# Side-chain replacements in a minibinder against an alphaproteobacterial transglycosylase

Target, a transglycosylase from Alphaproteobacteria or one domain of it: MPPITRRSAIALMLAAAGCGRNSAEASPQPALYPGETPEMRGLVRKYAAVHGIPESLLHRVIQRESDYRANLRAGPYYGLMQILPATAREMGFRGNPNELLDAETNLIYAGRYLRGAWLVSGGDEAAAVMWYARGYYYEAKRLGLLEETGVGG

Starting minibinder, 63 residues: MIEEIKRLIKDGKYGAAMELYRELAEETGQEFFAEIELDPEDENEVEEFLYYFEFLLEEIERQ

The site on the target was mostly helical. It combined a nonpolar patch (Ala126, Ala127, Val129, Met130 and Ala133) with the charged Arg60, Arg64, Arg134 and Asp124. The starting binder met it with Phe32 and Phe33 from helix 3 and with aromatic and charged side chains along helix 4.

All structures and all gains or losses in binding described here were computed, and none was checked by experiment. Each variant carried one or more replacements in the binder and was compared with the template, the best design up to that point.

## F33Y

F33Y scored below the template. The binder's Phe33, in helix 3, had rested against the target's Ala126, and the tyrosine variant could not be placed on the target with confidence. An alanine side chain offers a hydroxyl no hydrogen-bond partner, so the added polar group may have been unwelcome there.

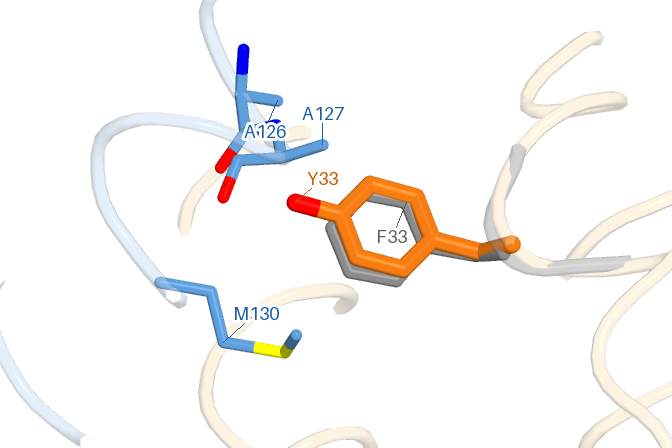
F33Y overlaid on the template's pose, with the old side chain in gray, the new one in orange and the target's Ala126, Ala127 and Met130 in blue. Dashes in these pictures mark polar contacts in a single prediction; the text counts only contacts that most of the models share.

## Y51E/E59W

This pair of helix 4 replacements also scored below the template. The binder's Tyr51 had lain against the target's Arg134, while Glu59 had formed a salt bridge with the target's Arg60 and touched its Ala126. No reliable pose emerged. Losing the ring, the charge pair or both could have been responsible.

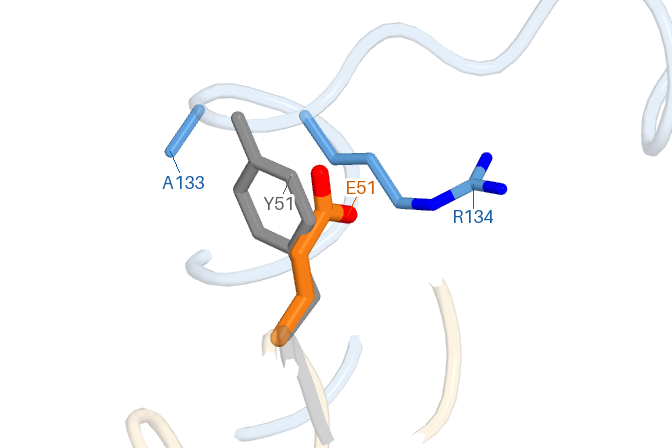
Y51E on the template's pose, beside the target's Ala133 and Arg134.

## Y51K

On its own, Y51K scored below the template, and its binding mode was uncertain. An aromatic ring can lie along an arginine side chain, as Tyr51 had against the target's Arg134. Lysine offered no such flat surface and probably brought a positive charge near another.

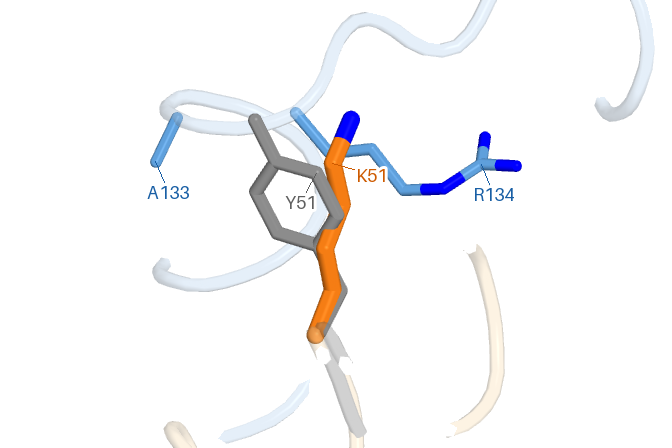
Y51K superimposed on the template's pose, with the target's Ala133 and Arg134.

## F32A/Y52Q

The score fell below the template's with F32A/Y52Q. In the binder, Phe32 of helix 3 had covered the target's Asp124, Ala127 and Met130, and Tyr52 of helix 4 had also touched that methionine. The variant had no dependable pose. Removing both rings plausibly left too little nonpolar contact, though their separate roles were not resolved.

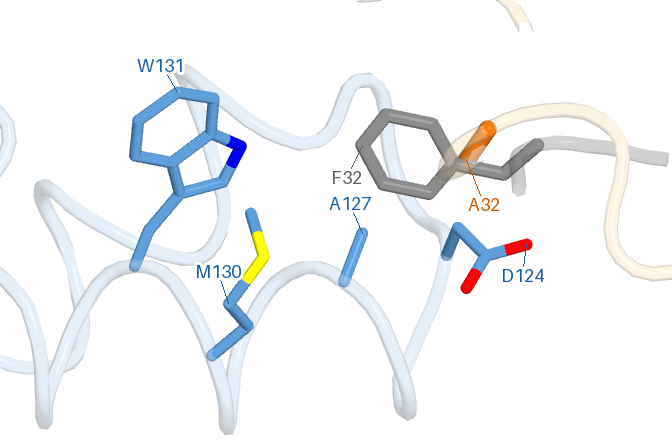
F32A and the target's Asp124, Ala127, Met130 and Trp131.

## F32Y

F32Y scored above the template and took its place. The binder shifted on the target: the new tyrosine kept the contacts with the target's Asp124 and Ala127, exchanged Met130 for Ser121 and formed a hydrogen bond to Trp131. The binder's Phe33 also gained contact with the target's Ala127.

The same chemical change had scored poorly at position 33. Here the tyrosine found a polar partner, which probably repaid the cost of taking its hydroxyl out of water.

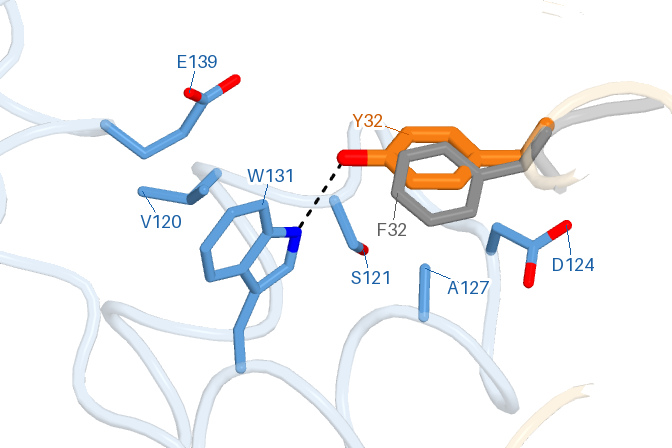
F32Y with the old binder laid onto the new pose, near the target's Ser121, Asp124, Ala127 and Trp131.

## E48Y/F55Q

A score far below the new template followed E48Y/F55Q, both in helix 4. The binder's Glu48 had made a salt bridge with the target's Arg134, and Phe55 had nestled among the target's Arg64, Val129, Met130 and Ala133. The complex could no longer be modelled confidently. A polar glutamine seemed a poor match for that largely hydrophobic spot, but its effect was not tested alone.

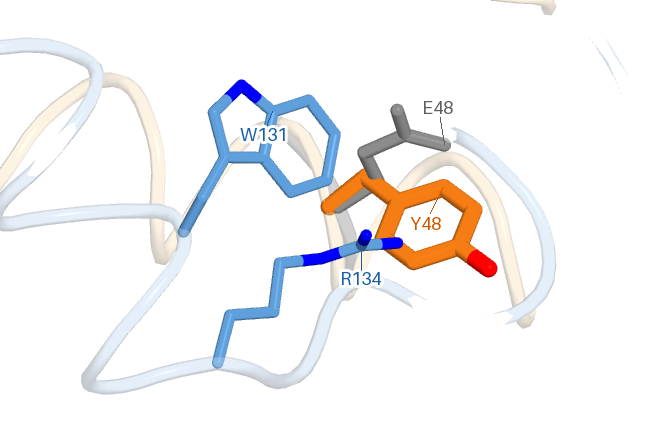
E48Y placed on the template's pose, next to the target's Trp131 and Arg134.

## E59D

Although chemically conservative, E59D scored far below the template and left the pose in doubt. The binder's Glu59 had paired with the target's Arg60 while touching its Ala126. Aspartate keeps the charge but is one methylene shorter and less suited to a helix, so reach or helix stability may have suffered.

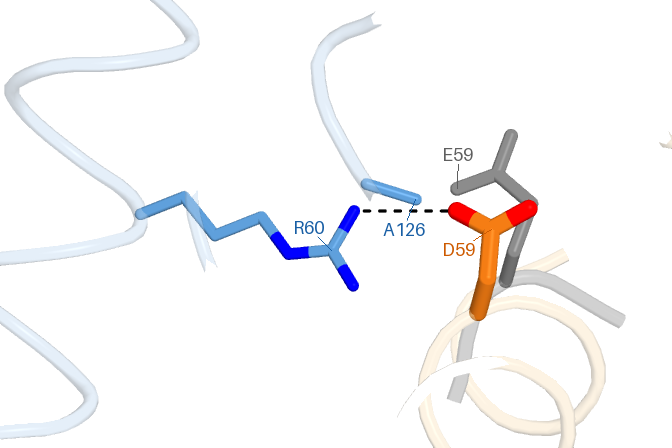
E59D with the target's Arg60 and Ala126.

## E48T/Y51F

E48T/Y51F scored far above the template, and both replacements were carried forward. At binder position 48, a threonine hydrogen bond to the target's Arg134 replaced the salt bridge. Tyr51 had by then been touching the target's Met130 and Arg134, and Phe51 added Ala133 to these.

Other binder residues also engaged the target's Arg134: Asn44 made backbone and side-chain hydrogen bonds with it, and Glu47 settled against it. The smaller side chains may have let helix 4 fit more closely, but the gain belonged to the pair.

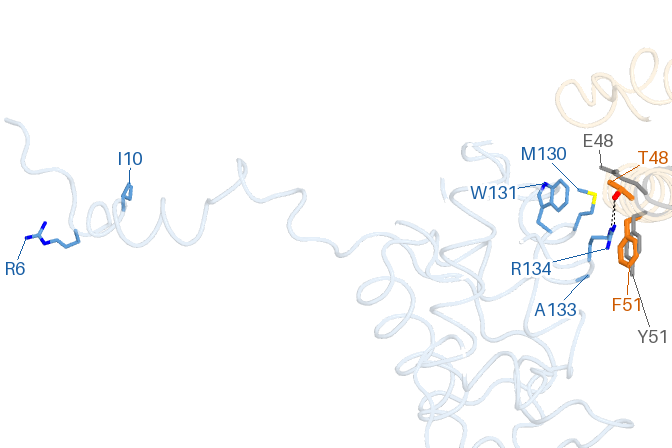
Y51F and E48T near the target's Met130, Trp131, Ala133 and Arg134.

## E58S

With E58S, the score dropped far below the template's. The binder's Glu58, in helix 4, had formed a salt bridge with the target's Arg64, which a short, neutral serine cannot reproduce. No trustworthy pose was found. The binder's Glu54 paired with the same arginine in the template, but apparently could not compensate.

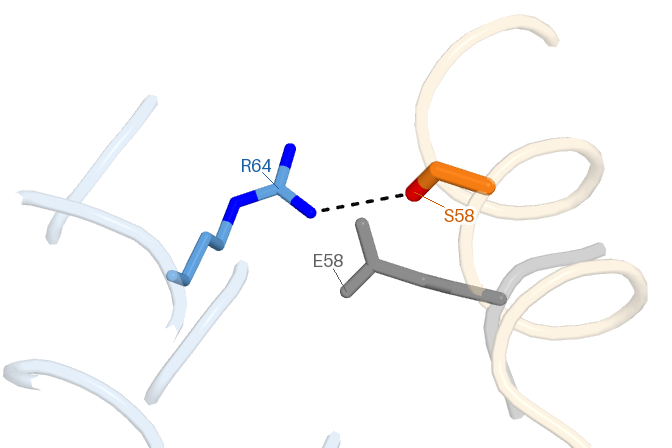
E58S beside the target's Arg64.

## Y32K/R62E

Y32K/R62E scored far below the template, again without a well-defined complex. The binder's Arg62 had sat against the target's Arg60, so a glutamate might have relieved repulsion between like charges. Lysine at 32, however, removed the ring that had covered the target's Ser121, Asp124 and Ala127 and bonded to its Trp131. That loss could have masked any benefit at 62.

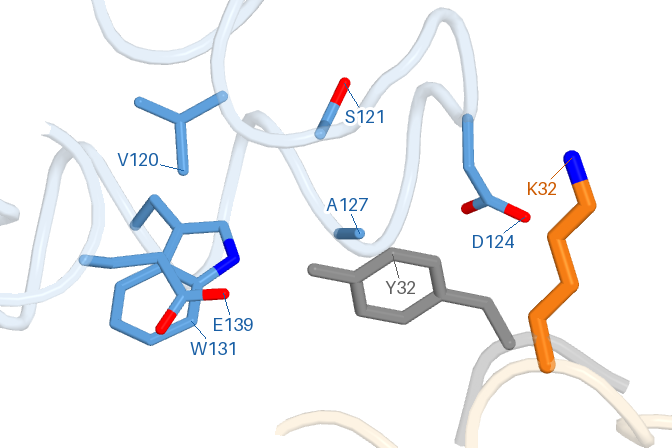
Y32K overlaid on the template's pose, among the target's Ser121, Asp124, Ala127 and Trp131.

## Y32F/F51Y

Restoring both original aromatics gave a score far below the template. The binder's Phe32 touched the target's Ser121, Gly122 and Asp124, but lacked the Ala127 contact and the hydrogen bond to Trp131. Tyr51 kept the target's Met130 and Arg134 but lost Ala133, and a salt bridge from the binder's Glu47 to that arginine disappeared.

The composition was unchanged, since a hydroxyl had simply moved from one ring to another. Its location evidently mattered.

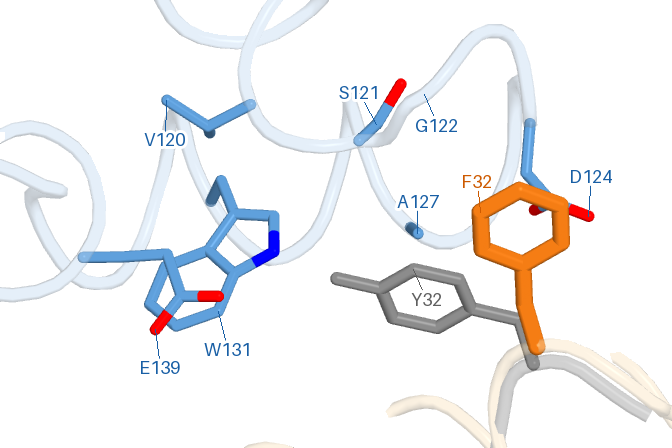
Y32F with the target's Ser121, Gly122, Asp124, Ala127 and Trp131.

## Y32S/T48W

This variant scored far below the template. In a shifted pose, the binder's Ser32 retained only the target's Asp124, and Trp48 leaned on the target's Arg134 without threonine's hydrogen bond. The binder's Asn44 hydrogen bonds and Glu47 packing with that arginine were lost too.

New contacts, from the binder's Phe33 to the target's Met130 and from Tyr52 to the target's Arg134, did not make up the difference. Serine was probably too short to stand in for tyrosine, and tryptophan may have crowded its neighbours.

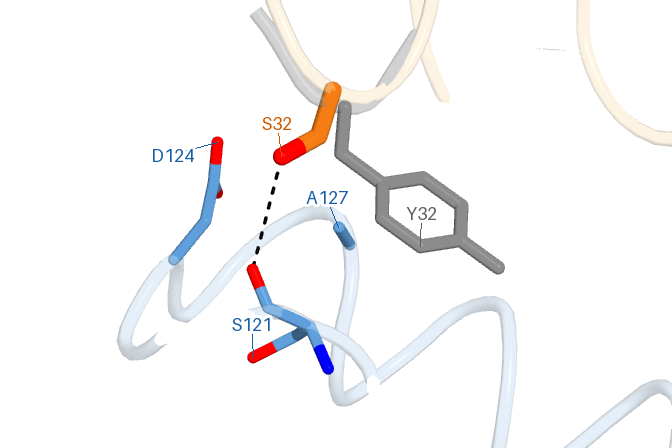
Y32S with the old binder fitted to the new pose, alongside the target's Ser121, Asp124 and Ala127.

## N44D

N44D scored below the template. Asn44, in the binder's helix 4, had made backbone and side-chain hydrogen bonds with the target's Arg134, whereas aspartate only grazed it. An acid near an arginine might look attractive, but aspartate lacks the amide's hydrogen-bond donor. The geometry of these bonds seemed to count for more than opposite charge.

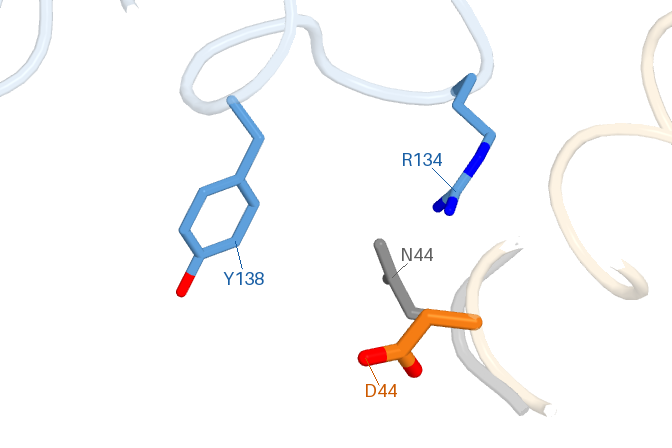
N44D near the target's Arg134 and Tyr138.

## I36M/Y52A

I36M/Y52A scored above the template and became the new one. Ile36, in a binder loop, had made no consistent contact with the target, but methionine there reached the target's Met130. Tyr52 had by then been touching the target's Met130 and Trp131, while Ala52 hardly met the methionine.

The flexible, unbranched Met36 may have taken over packing as the ring at 52 was removed. Neither replacement was tried alone, but the result showed that this tyrosine was dispensable in that setting.

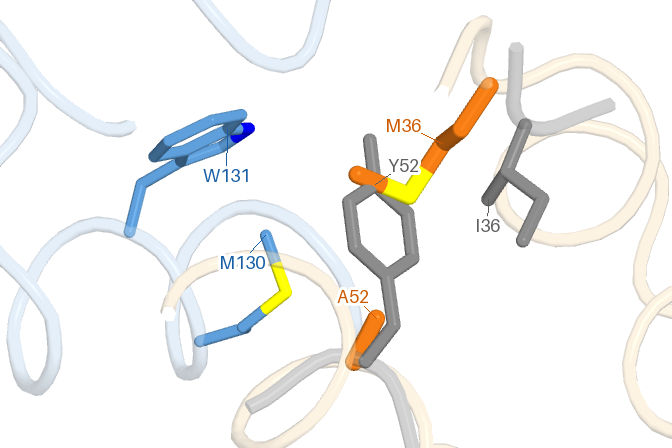
Y52A and I36M beside the target's Met130 and Trp131.

## N44Q/T48E

Lengthening two polar side chains with N44Q/T48E put the score far below the template's. The binder's Gln44 kept asparagine's contact with the target's Tyr138 but lost the hydrogen bonds to Arg134. Thr48 had touched the target's Trp131 and hydrogen-bonded to Arg134; Glu48 merely lay against the arginine, with its charge close to the target's Glu139. Disrupted hydrogen bonding and repulsion between the acids were both likely costs.

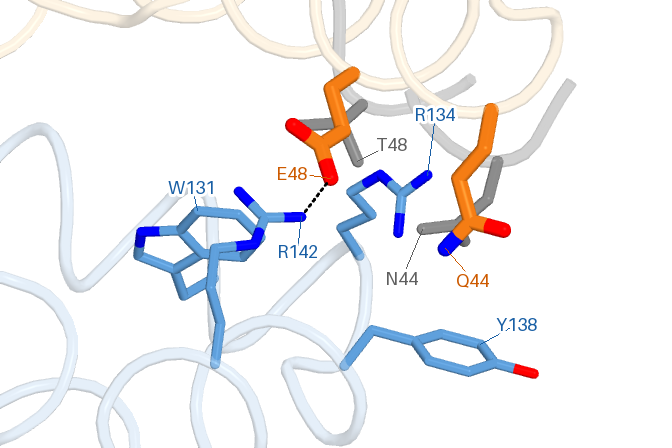
T48E and N44Q with the target's Trp131, Arg134, Tyr138 and Arg142.

## F51Q

F51Q scored far below the template. The binder's Phe51 had spanned the target's Met130, Ala133 and Arg134, and glutamine kept only the arginine. Taken with the earlier variants at this position, the result suggested a need for a hydrophobic ring that could cover the methionine and alanine as well.

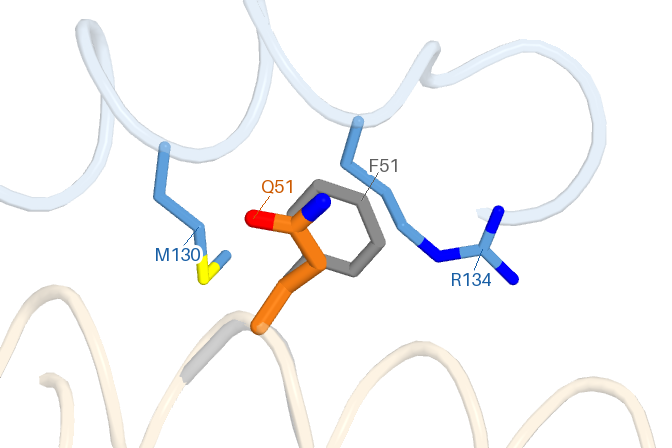
F51Q with the old binder superimposed on the new pose, next to the target's Met130 and Arg134.

## M36F/E47F

The two new phenylalanines of M36F/E47F scored far below the template. In the binder's loop, Phe36 kept the contact with the target's Met130 and added Trp131. In helix 4, Phe47 still touched the target's Arg134 but could not form glutamate's salt bridge. The lost charge pair was a plausible cause, although the rigid ring at 36 may also have fitted poorly despite its extra contact.

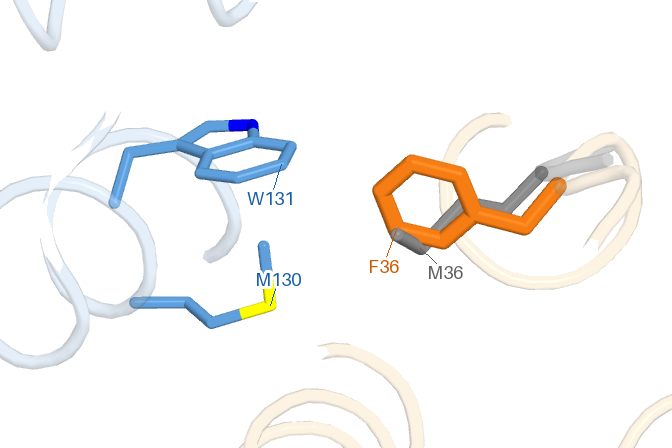
M36F against the target's Met130 and Trp131.

## Y32H

Histidine at binder position 32 scored far below the template. The pose shifted, yet His32 still touched the target's Ser121, Asp124 and Ala127. It made a hydrogen bond to the backbone of the target's Ser121 in place of tyrosine's bond to Trp131. This single replacement suggested that a polar ring was not enough, and that tyrosine's size and reach to the tryptophan mattered.

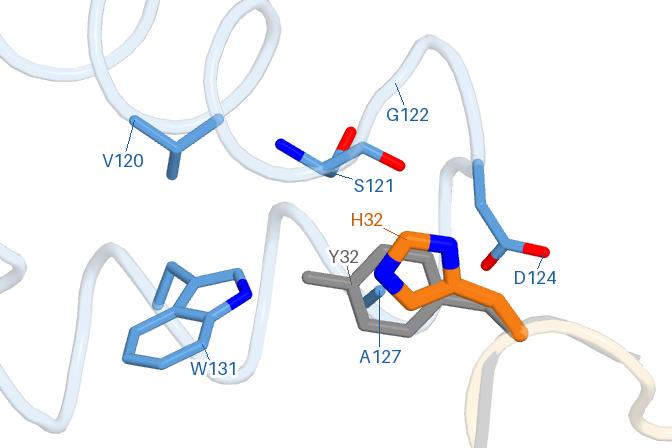
Y32H with the old binder laid onto the new pose, among the target's Ser121, Asp124, Ala127 and Trp131.

## M36G/N44Y

M36G/N44Y scored far below the template and yielded no convincing pose. Glycine removed the side chain that had reached the target's Met130 and may have loosened the binder's loop. Tyrosine replaced the compact asparagine that had bonded to the target's Arg134 and touched its Tyr138. Either change could have destabilized the interface.

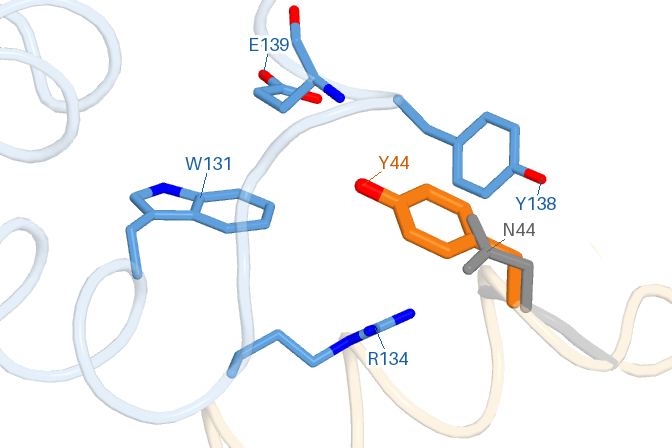
N44Y on the template's pose, near the target's Trp131, Arg134, Tyr138 and Glu139.

## The resulting design

The best design overall carried F32Y/I36M/E48T/Y51F/Y52A. It scored far above the starting minibinder in predicted binding, and its interface was modelled with confidence.

Final sequence: MIEEIKRLIKDGKYGAAMELYRELAEETGQEYFAEMELDPEDENEVETFLFAFEFLLEEIERQ

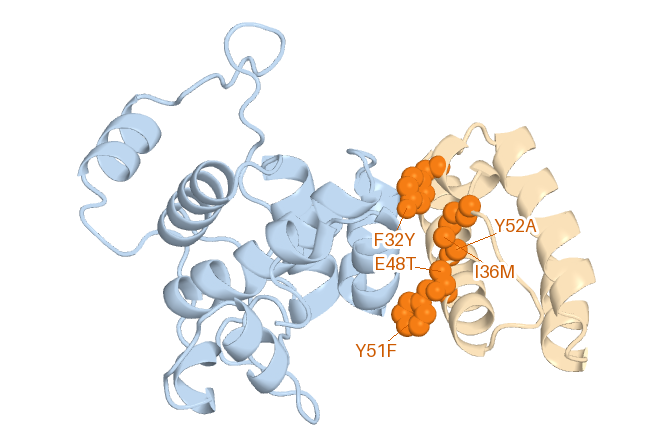
The whole final complex, with the target in pale blue, the binder in pale orange and the side chains that differ from the start as orange spheres.

## What this target wants from a binder

The predictions favored hydrophobic side chains over the target's nonpolar patch: binder Phe33 on Ala126 and Ala127, Phe51 on Met130 and Ala133, and Phe55 on Val129, Met130 and Ala133. Met36 added packing on the target's Met130 and was favored together with a small Ala52. At binder position 32, tyrosine was preferred, with a ring to cover the target's Ala127 and the length to hydrogen-bond to its Trp131.

Around the target's Arg134, the models favored compact, neutral hydrogen-bonding residues, the binder's Asn44 and Thr48, supported by a salt bridge from Glu47. The target's other interface arginines were best met by glutamates, with binder Glu54 and Glu58 on Arg64 and Glu59 on Arg60. Glu54 was never varied, and the value of changing the binder's Arg62 remained open.

The predictions argued against polar or charged groups at binder positions 33 and 51, shortening Glu58 or Glu59, and replacing Tyr32 or Asn44 even with close relatives. Bulky or acidic residues at 48 and glutamine at 55 also looked unfavorable, although that evidence came from paired replacements.